# Mutations in a minibinder against DprA

The target was the bacterial DNA-processing protein DprA.

Target sequence: MSDRQWLLFLSLLPDVGRRTLRSVLERQQVRRESPAEVLRLPAEVLQSEYKLPSRAVRAIQEELSQWLEETARLEAHLTRCGVRWMSFQDAAYPVALDEMPEPPAILFLYGDHRLLSEPSFALLASHTVSKQGLQELETLAQSLMAQGFTPLVSATQPAYQRALLCAVRQNAPYLLVLDRGLLATFGTDLRREPLKQARIWQAEFEPERALALSPFRPGDGWVASNSKYRDALIAYLASAVIVVEARPDGYIVQLCRELLQHGRTVYVLTPRIETLPGNRQVLESGATPFGAKSL

Starting binder: MSEIDEIYAKGDERERIFVEAYREVGAEDYVHVVLNVAEYMSLEQAREKGAKFIAKYRAAGGKGDIHDLVEDFVDELVEELAAERARR

Computed backbone of the complex, before any changes:
Amino acid sequence: MSDRQWLLFLSLLPDVGRRTLRSVLERQQVRRESPAEVLRLPAEVLQSEYKLPSRAVRAIQEELSQWLEETARLEAHLTRCGVRWMSFQDAAYPVALDEMPEPPAILFLYGDHRLLSEPSFALLASHTVSKQGLQELETLAQSLMAQGFTPLVSATQPAYQRALLCAVRQNAPYLLVLDRGLLATFGTDLRREPLKQARIWQAEFEPERALALSPFRPGDGWVASNSKYRDALIAYLASAVIVVEARPDGYIVQLCRELLQHGRTVYVLTPRIETLPGNRQVLESGATPFGAKSL
Amino acid sequence: MSEIDEIYAKGDERERIFVEAYREVGAEDYVHVVLNVAEYMSLEQAREKGAKFIAKYRAAGGKGDIHDLVEDFVDELVEELAAERARR
């Protein structure tokens, strides 16, 4: 069983989330056990030493051939589509993610993987961002892309969608960070453009120029908590985080405080700060003031 | 005041049309999906499509997954807008 097959198999097991998957892989490394050795362990050992949940243990003990067959079919399908995946143990895994409270154990990738090592930026704004805020965000995105920085974006939430559309219209590279699985986003054959505005422009996702990235199983749909996890993933991946419009006491403020505690540089737009109490909170937490026009 | 109330107060007339249409049938929590593309419509198109949404929602009679109904409606709009753009 290849390391890639094993990682995918573990990720598909019932009730195995990010913490469990990471713990299993860490324990396996310490115990120096092969996949075959792990699969032969008694249920008591799988539970006590690997902390596997009861449903995952039953899958291994009672349904192994079914789960192995499902893993093989999914692996073959993902490979045909050009989807790759990696764990936190791979050299290519972005080490900046290790500082997240709950870092991803596995990442699924579709597109130009080299973009993960390129200088990047994230433009953060609340979902109630003003039209003026979106215009300032467009100006920033255009300026930073012209300087060679790659935008971290998503297909949902107004700020991310606007930055994504800017990159698409300029034929610029972008990192598309998902709030659900790759197959749930692009369809089973990866042919569906996830950004509705891009469909109107007939300027669809191109894996030669962009990278889609998901910490979720390929078939996983959206749930509400995914949106905050996606925001954190974007922020921790970014070389530069710039706050355009934050709500006071909102998630952007909380996330920026976390980043600053790790010694990361966070920028915040100040020209309209008198009307943006959330931006003032980010500034007072130690963020660097930034003027949209100074780019 | 809700997030939707804020959008209504600060939005342009097309956005207000869709907020009103979605509220009329109790679906305002789903309005964000159509607002993403409202800027690509004329005011007349927004009025027509708001009325169409109300009719489509009522014809479903509370049957089926509300989320799927909303997404299908917006996907149809996107196809229409893409076709219009291609003809320009």

All structures and binding outcomes described here were computed, not measured.

1. With E3T+R85F, predicted affinity for the target fell below that of the starting design, which remained the incumbent. Binder Glu3 in helix 1 had hydrogen-bonded to target His127 and rested against His127 and Thr128, whereas the shorter threonine only grazed them. In binder helix 5, Phe85 kept the packing that Arg85 had made with target Ile200 and Trp201. This suggested that the cost lay at position 3, although neither mutation was tested alone.

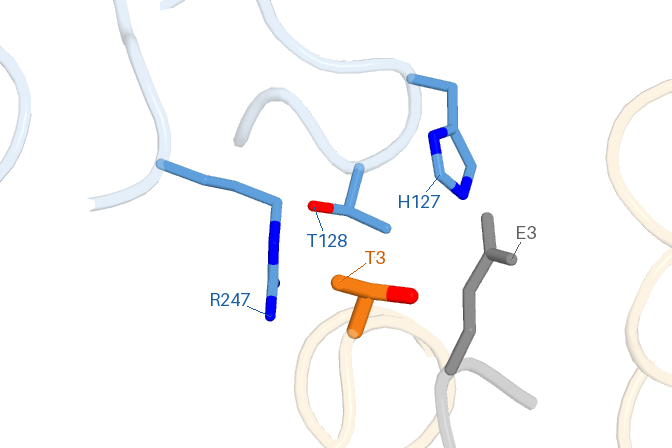
E3T beside target His127, Thr128 and Arg247, with the old side chain in gray, the new one in orange and target residues in blue. In every panel, a dashed line is a polar contact in that particular model; a bond that most other predictions lack is treated as absent in the text.

2. Once D12E+Y40S was introduced, the modelled interaction became far weaker than the incumbent's. Binder Tyr40 in helix 3 had lain against target Gln197, Ile200 and Trp201 and hydrogen-bonded to Trp201, while binder Asp12, in a loop, had only brushed target Lys131. The mutant could not be placed reliably on the target. Loss of the broad aromatic ring seemed a likelier cause than the conservative change in the loop.

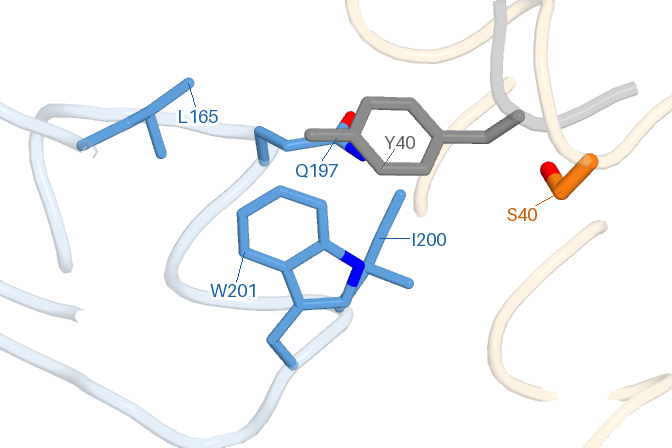
Y40S with target Leu165, Gln197, Ile200 and Trp201.

3. A82G was evaluated and was predicted to bind about as strongly as the incumbent. The methyl group of binder Ala82 in helix 5 had sat against target Ile200, which glycine hardly reached, and binder Asp12 gained contact with target Lys131. The methyl group appeared dispensable, but the mutation was not kept.

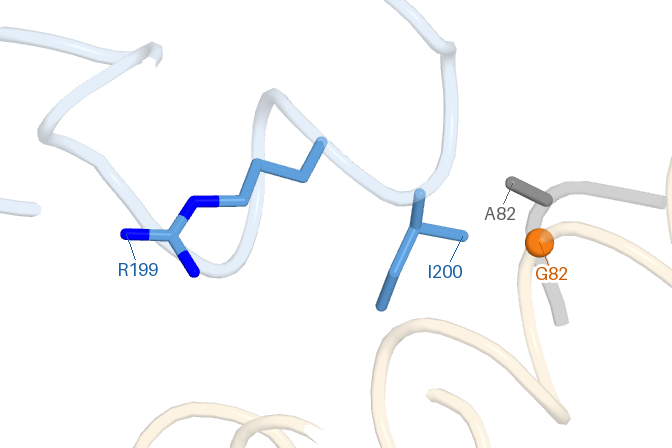
A82G with target Arg199 and Ile200.

4. In models of the complex, the E71Y mutant bound less favorably than the incumbent. Binder Glu71 in helix 5 had formed a salt bridge with target Lys196, and with tyrosine there, no dependable binding arrangement emerged. A bulky, neutral ring was probably a poor substitute for a carboxylate facing the positively charged lysine.

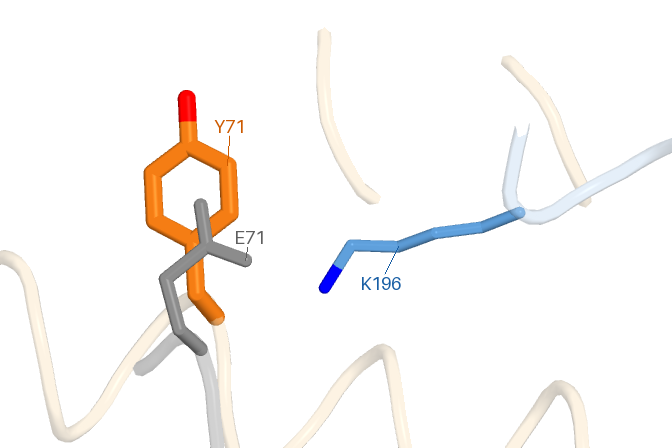
E71Y with target Lys196.

5. When R85K was put into the binder, computed affinity held roughly level, and the incumbent stayed. Lys85 in helix 5 lay against target Ile200 and Trp201 as arginine had. Both side chains have a long hydrocarbon stem that can cover nonpolar surface, so the guanidinium group of arginine seemed unnecessary here.

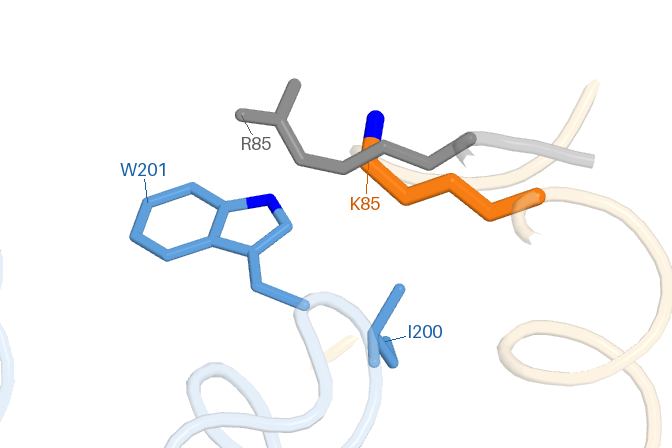
R85K with target Ile200 and Trp201.

6. The predicted outcome of A55E+I66P was a more stable complex, and this mutant became the incumbent. Neither binder position 55 in helix 4 nor position 66 in helix 5 had a persistent contact with the target, before or after. The contacts did not explain the gain, and it could not be assigned to either mutation.

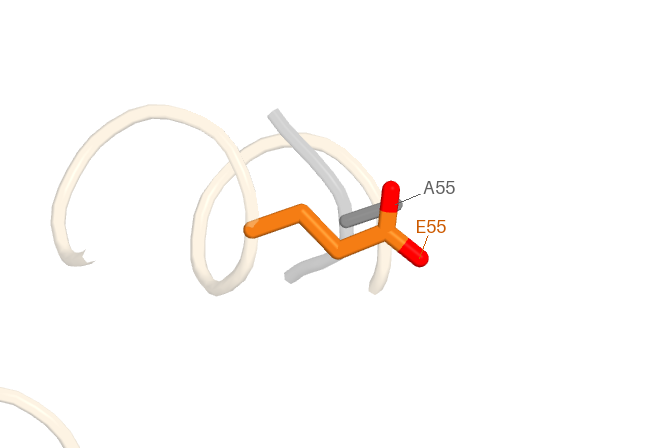
A55E, with no target residue near enough to be drawn.

7. With E71D+A86R, expected affinity decreased relative to the new incumbent. In binder helix 5, the salt bridge from Glu71 to target Lys196 dwindled to a marginal contact, while Arg86 settled against target Gln202, which alanine had scarcely met. Aspartate keeps the charge of glutamate but is one methylene shorter. Together with E71Y, this suggested that position 71 needed both charge and reach, though A86R may have contributed.

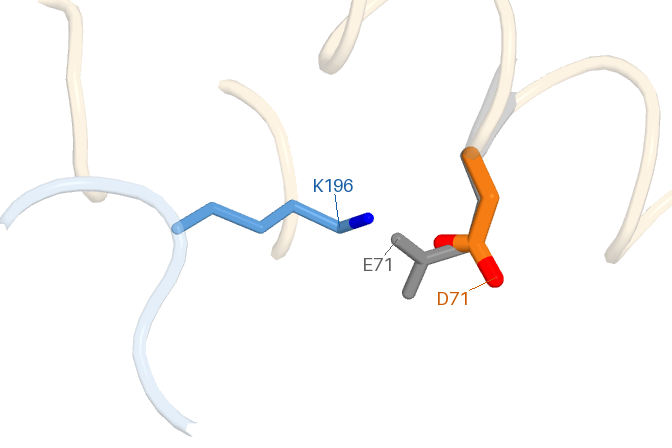
E71D with target Lys196, the old binder superimposed on the new pose.

8. Once E39W+H67E was introduced, the predicted interaction weakened. Binder Glu39 in helix 3 had been salt-bridged to target Arg162, and tryptophan instead leaned on target Lys131 and Leu134. In binder helix 5, Glu67 lost the faint contacts of His67 with target Arg180 and Trp222. Elsewhere, binder Tyr40 lost its packing with target Gln197 and its hydrogen bond to Trp201, and binder Arg14 came close to the like-charged target Lys131. The new nonpolar contacts apparently did not offset these costs.

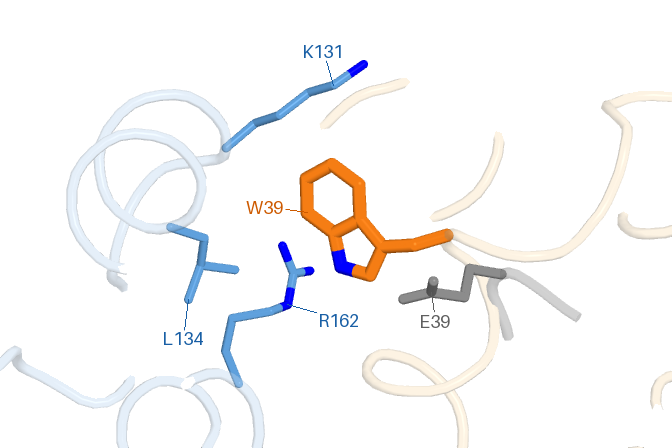
E39W with target Lys131, Leu134 and Arg162.

9. On evaluation, E6D+R85Q was predicted to bind more weakly than the incumbent. In binder helix 1, Asp6 kept the salt bridge to target Arg247 and the packing with Thr128, but lacked the hydrogen bond from Glu6 to that threonine. Binder Gln85 still met target Trp201 but no longer Ile200, and binder Tyr40 lost its hydrogen bond to Trp201. Either shortened side chain could have been responsible.

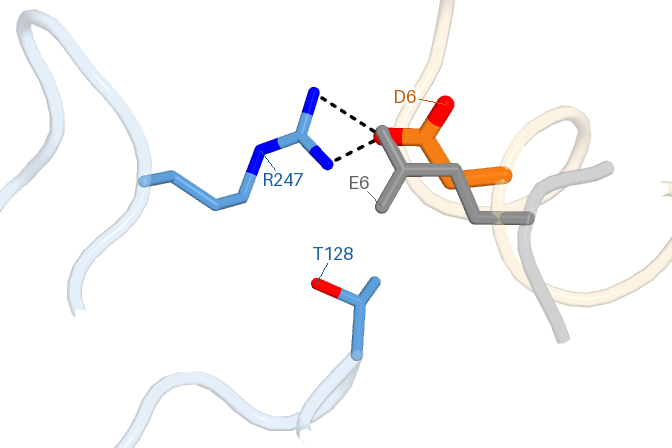
E6D with target Thr128 and Arg247.

10. In the modelled complex, the E6S+V33D mutant bound less favorably than the incumbent. Binder Ser6 gave up the contacts of Glu6 with target Thr128 and Arg247. In binder helix 3, Val33 had only skimmed target Lys196, whereas Asp33 made a hydrogen bond to target Gln161 and a backbone hydrogen bond with Gln197. The binder shifted, and its Tyr40 stopped packing against target Gln197 and Ile200. The lost salt bridge and packing plausibly outweighed the new polar contacts.

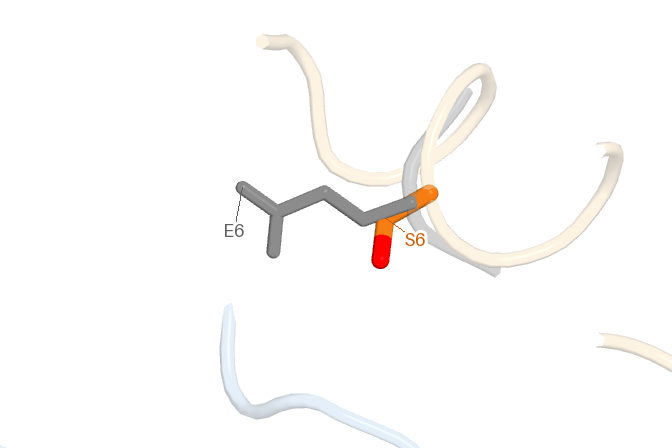
E6S, with the old binder superimposed on the new pose and no target residue near enough to be drawn.

11. When Y40A was put into the binder, predicted affinity fell steeply. Alanine removed the ring that had covered target Gln197, Ile200 and Trp201, and no trustworthy bound structure was obtained. This single mutation isolated the importance of binder Tyr40 and supported the inference that Y40S had driven the loss in mutant 2.

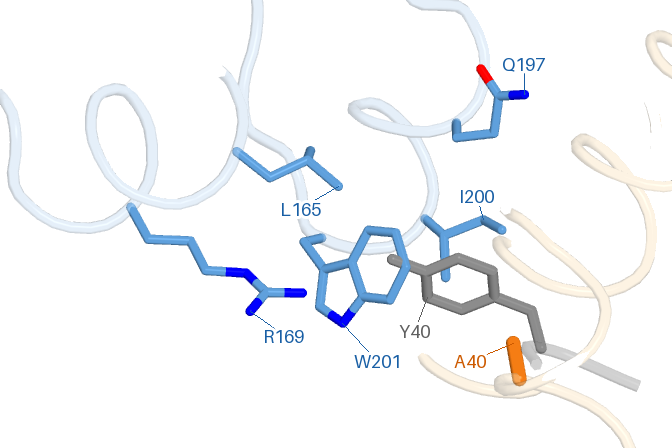
Y40A with target Leu165, Arg169, Gln197, Ile200 and Trp201.

12. The computed effect of Y22F+H32F was to stabilize the complex, and both mutations were carried forward. Binder position 22 in helix 2 had no lasting target contact with either side chain. His32 in helix 3 had also had none, but Phe32 packed against target His127, and binder Ala82 regained contact with target Ile200. The new aromatic contact was a plausible source of the gain, though Y22F could not be excluded. Binder Tyr40 lost its hydrogen bond to target Trp201, suggesting that this bond was not essential.

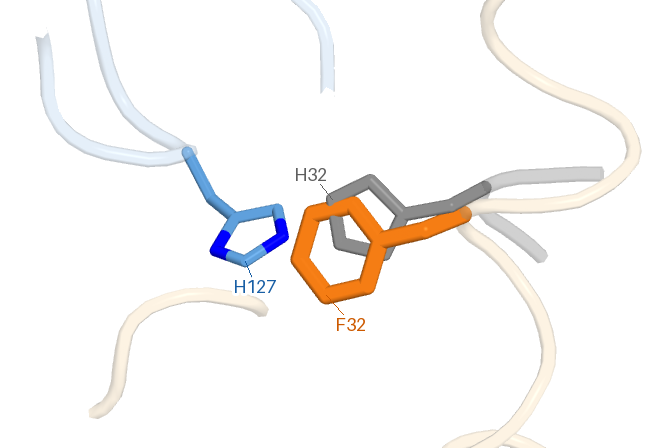
H32F with target His127.

13. With R58E, expected affinity stayed about where it was, and the incumbent was retained. Neither arginine nor glutamate at this site in binder helix 4 engaged the target consistently, which probably explained why a full charge reversal was tolerated.

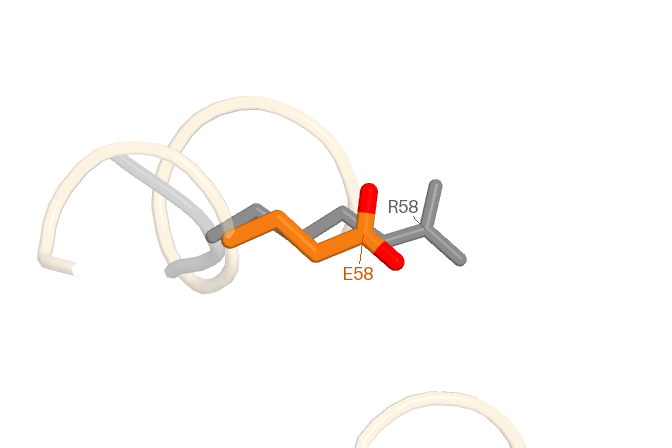
R58E, with no target residue near enough to be drawn.

14. Once Y40D+V78A was introduced, the modelled interaction weakened greatly. Binder Asp40 hydrogen-bonded to target Gln197 and still met Ile200, but lacked the tyrosine's contact with Trp201. In binder helix 5, Val78 had rested on target Arg199, whereas alanine only grazed target Lys196 and Ile200. The binder moved, and its Asn36 lost a backbone hydrogen bond with target Gln197. A small, charged residue probably suited the Ile200 and Trp201 surface poorly, and V78A may have added to the loss.

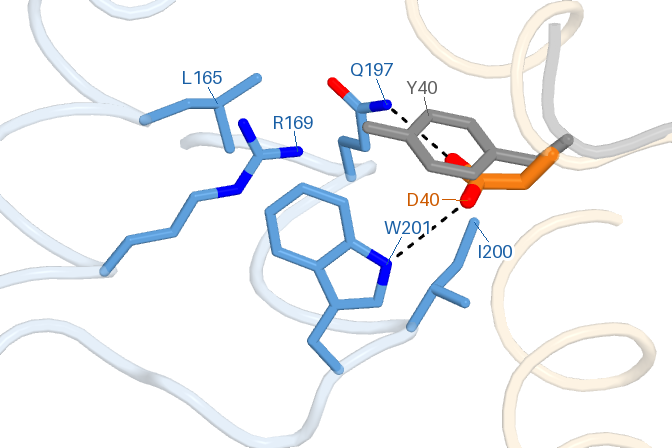
Y40D with target Leu165, Arg169, Gln197, Ile200 and Trp201.

15. Y40S+R85L was evaluated and was predicted to bind more weakly than the incumbent. Binder Ser40 hardly reached target Ile200 and Trp201, and Leu85 kept contact with Ile200 but not Trp201. Binder Asp75 and Val78 also lost their hold on target Arg199. The decline again fitted a need for a large side chain at position 40, although the contacts did not explain why it was milder than in the other Tyr40 mutants.

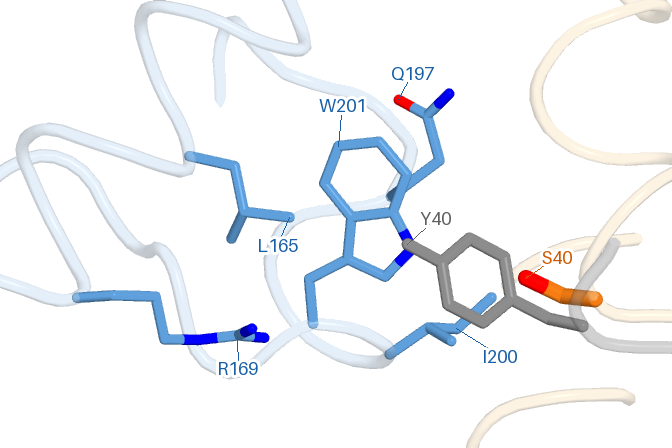
Y40S with target Leu165, Arg169, Gln197, Ile200 and Trp201.

16. In models of the complex, the G11A mutant bound more favorably than the incumbent and replaced it. Neither glycine nor alanine in this binder loop made a sustained target contact. However, neighboring Lys10 gained a hydrogen bond to the backbone of target Thr128 and packed against target Ser130, and binder Glu15 regained a salt bridge with target Lys131. Alanine restricts the backbone more than glycine does, so it may have steadied the loop and positioned these residues.

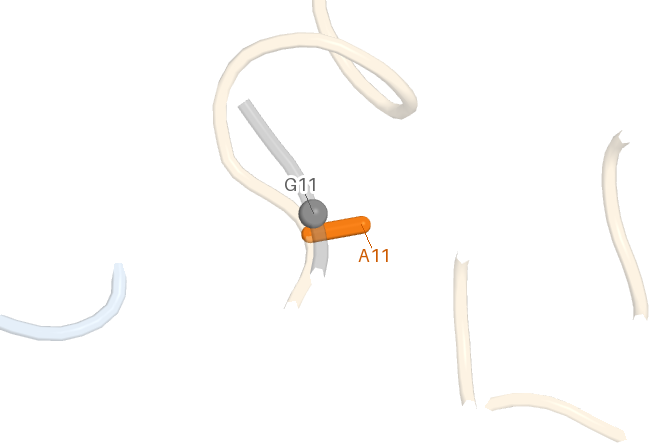
G11A, with no target residue near enough to be drawn.

The best design was mutant 16, which carried G11A+Y22F+H32F+A55E+I66P. It was predicted to bind far better than the starting design, and its interface was modelled with confidence.

Final binder: MSEIDEIYAKADERERIFVEAFREVGAEDYVFVVLNVAEYMSLEQAREKGAKFIEKYRAAGGKGDPHDLVEDFVDELVEELAAERARR

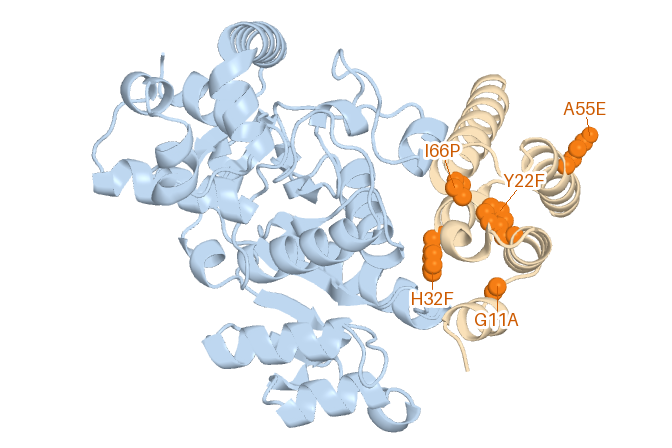
The whole final complex, with the target in pale blue, the binder in pale orange and side chains that differ from the start as orange spheres.

Above all, the predictions favored covering target Ile200 and Trp201. Binder Tyr40 was central, probably through its ring, and every mutant with serine, alanine or aspartate there fared worse. Binder Val37, Leu81, Ala82 and Arg85 completed the packing around Ile200. Position 82 tolerated glycine, and position 85 accepted a long side chain of either arginine or lysine.

The predictions also favored acidic residues able to reach the target's basic ones. In the final model, binder Glu71 paired with target Arg180 and Lys196, Asp75 with Lys196 and Arg199, Glu39 with Arg162, Glu6 with Arg247, and Glu15 with Lys131. Shortening or neutralizing the glutamates at binder positions 6, 39 and 71 appeared best avoided, although only position 71 was mutated alone. The favored designs left these acids and Tyr40 in place, and added alanine in the loop at position 11, phenylalanine at position 32 against target His127 (together with Y22F), and the unexplained A55E+I66P pair.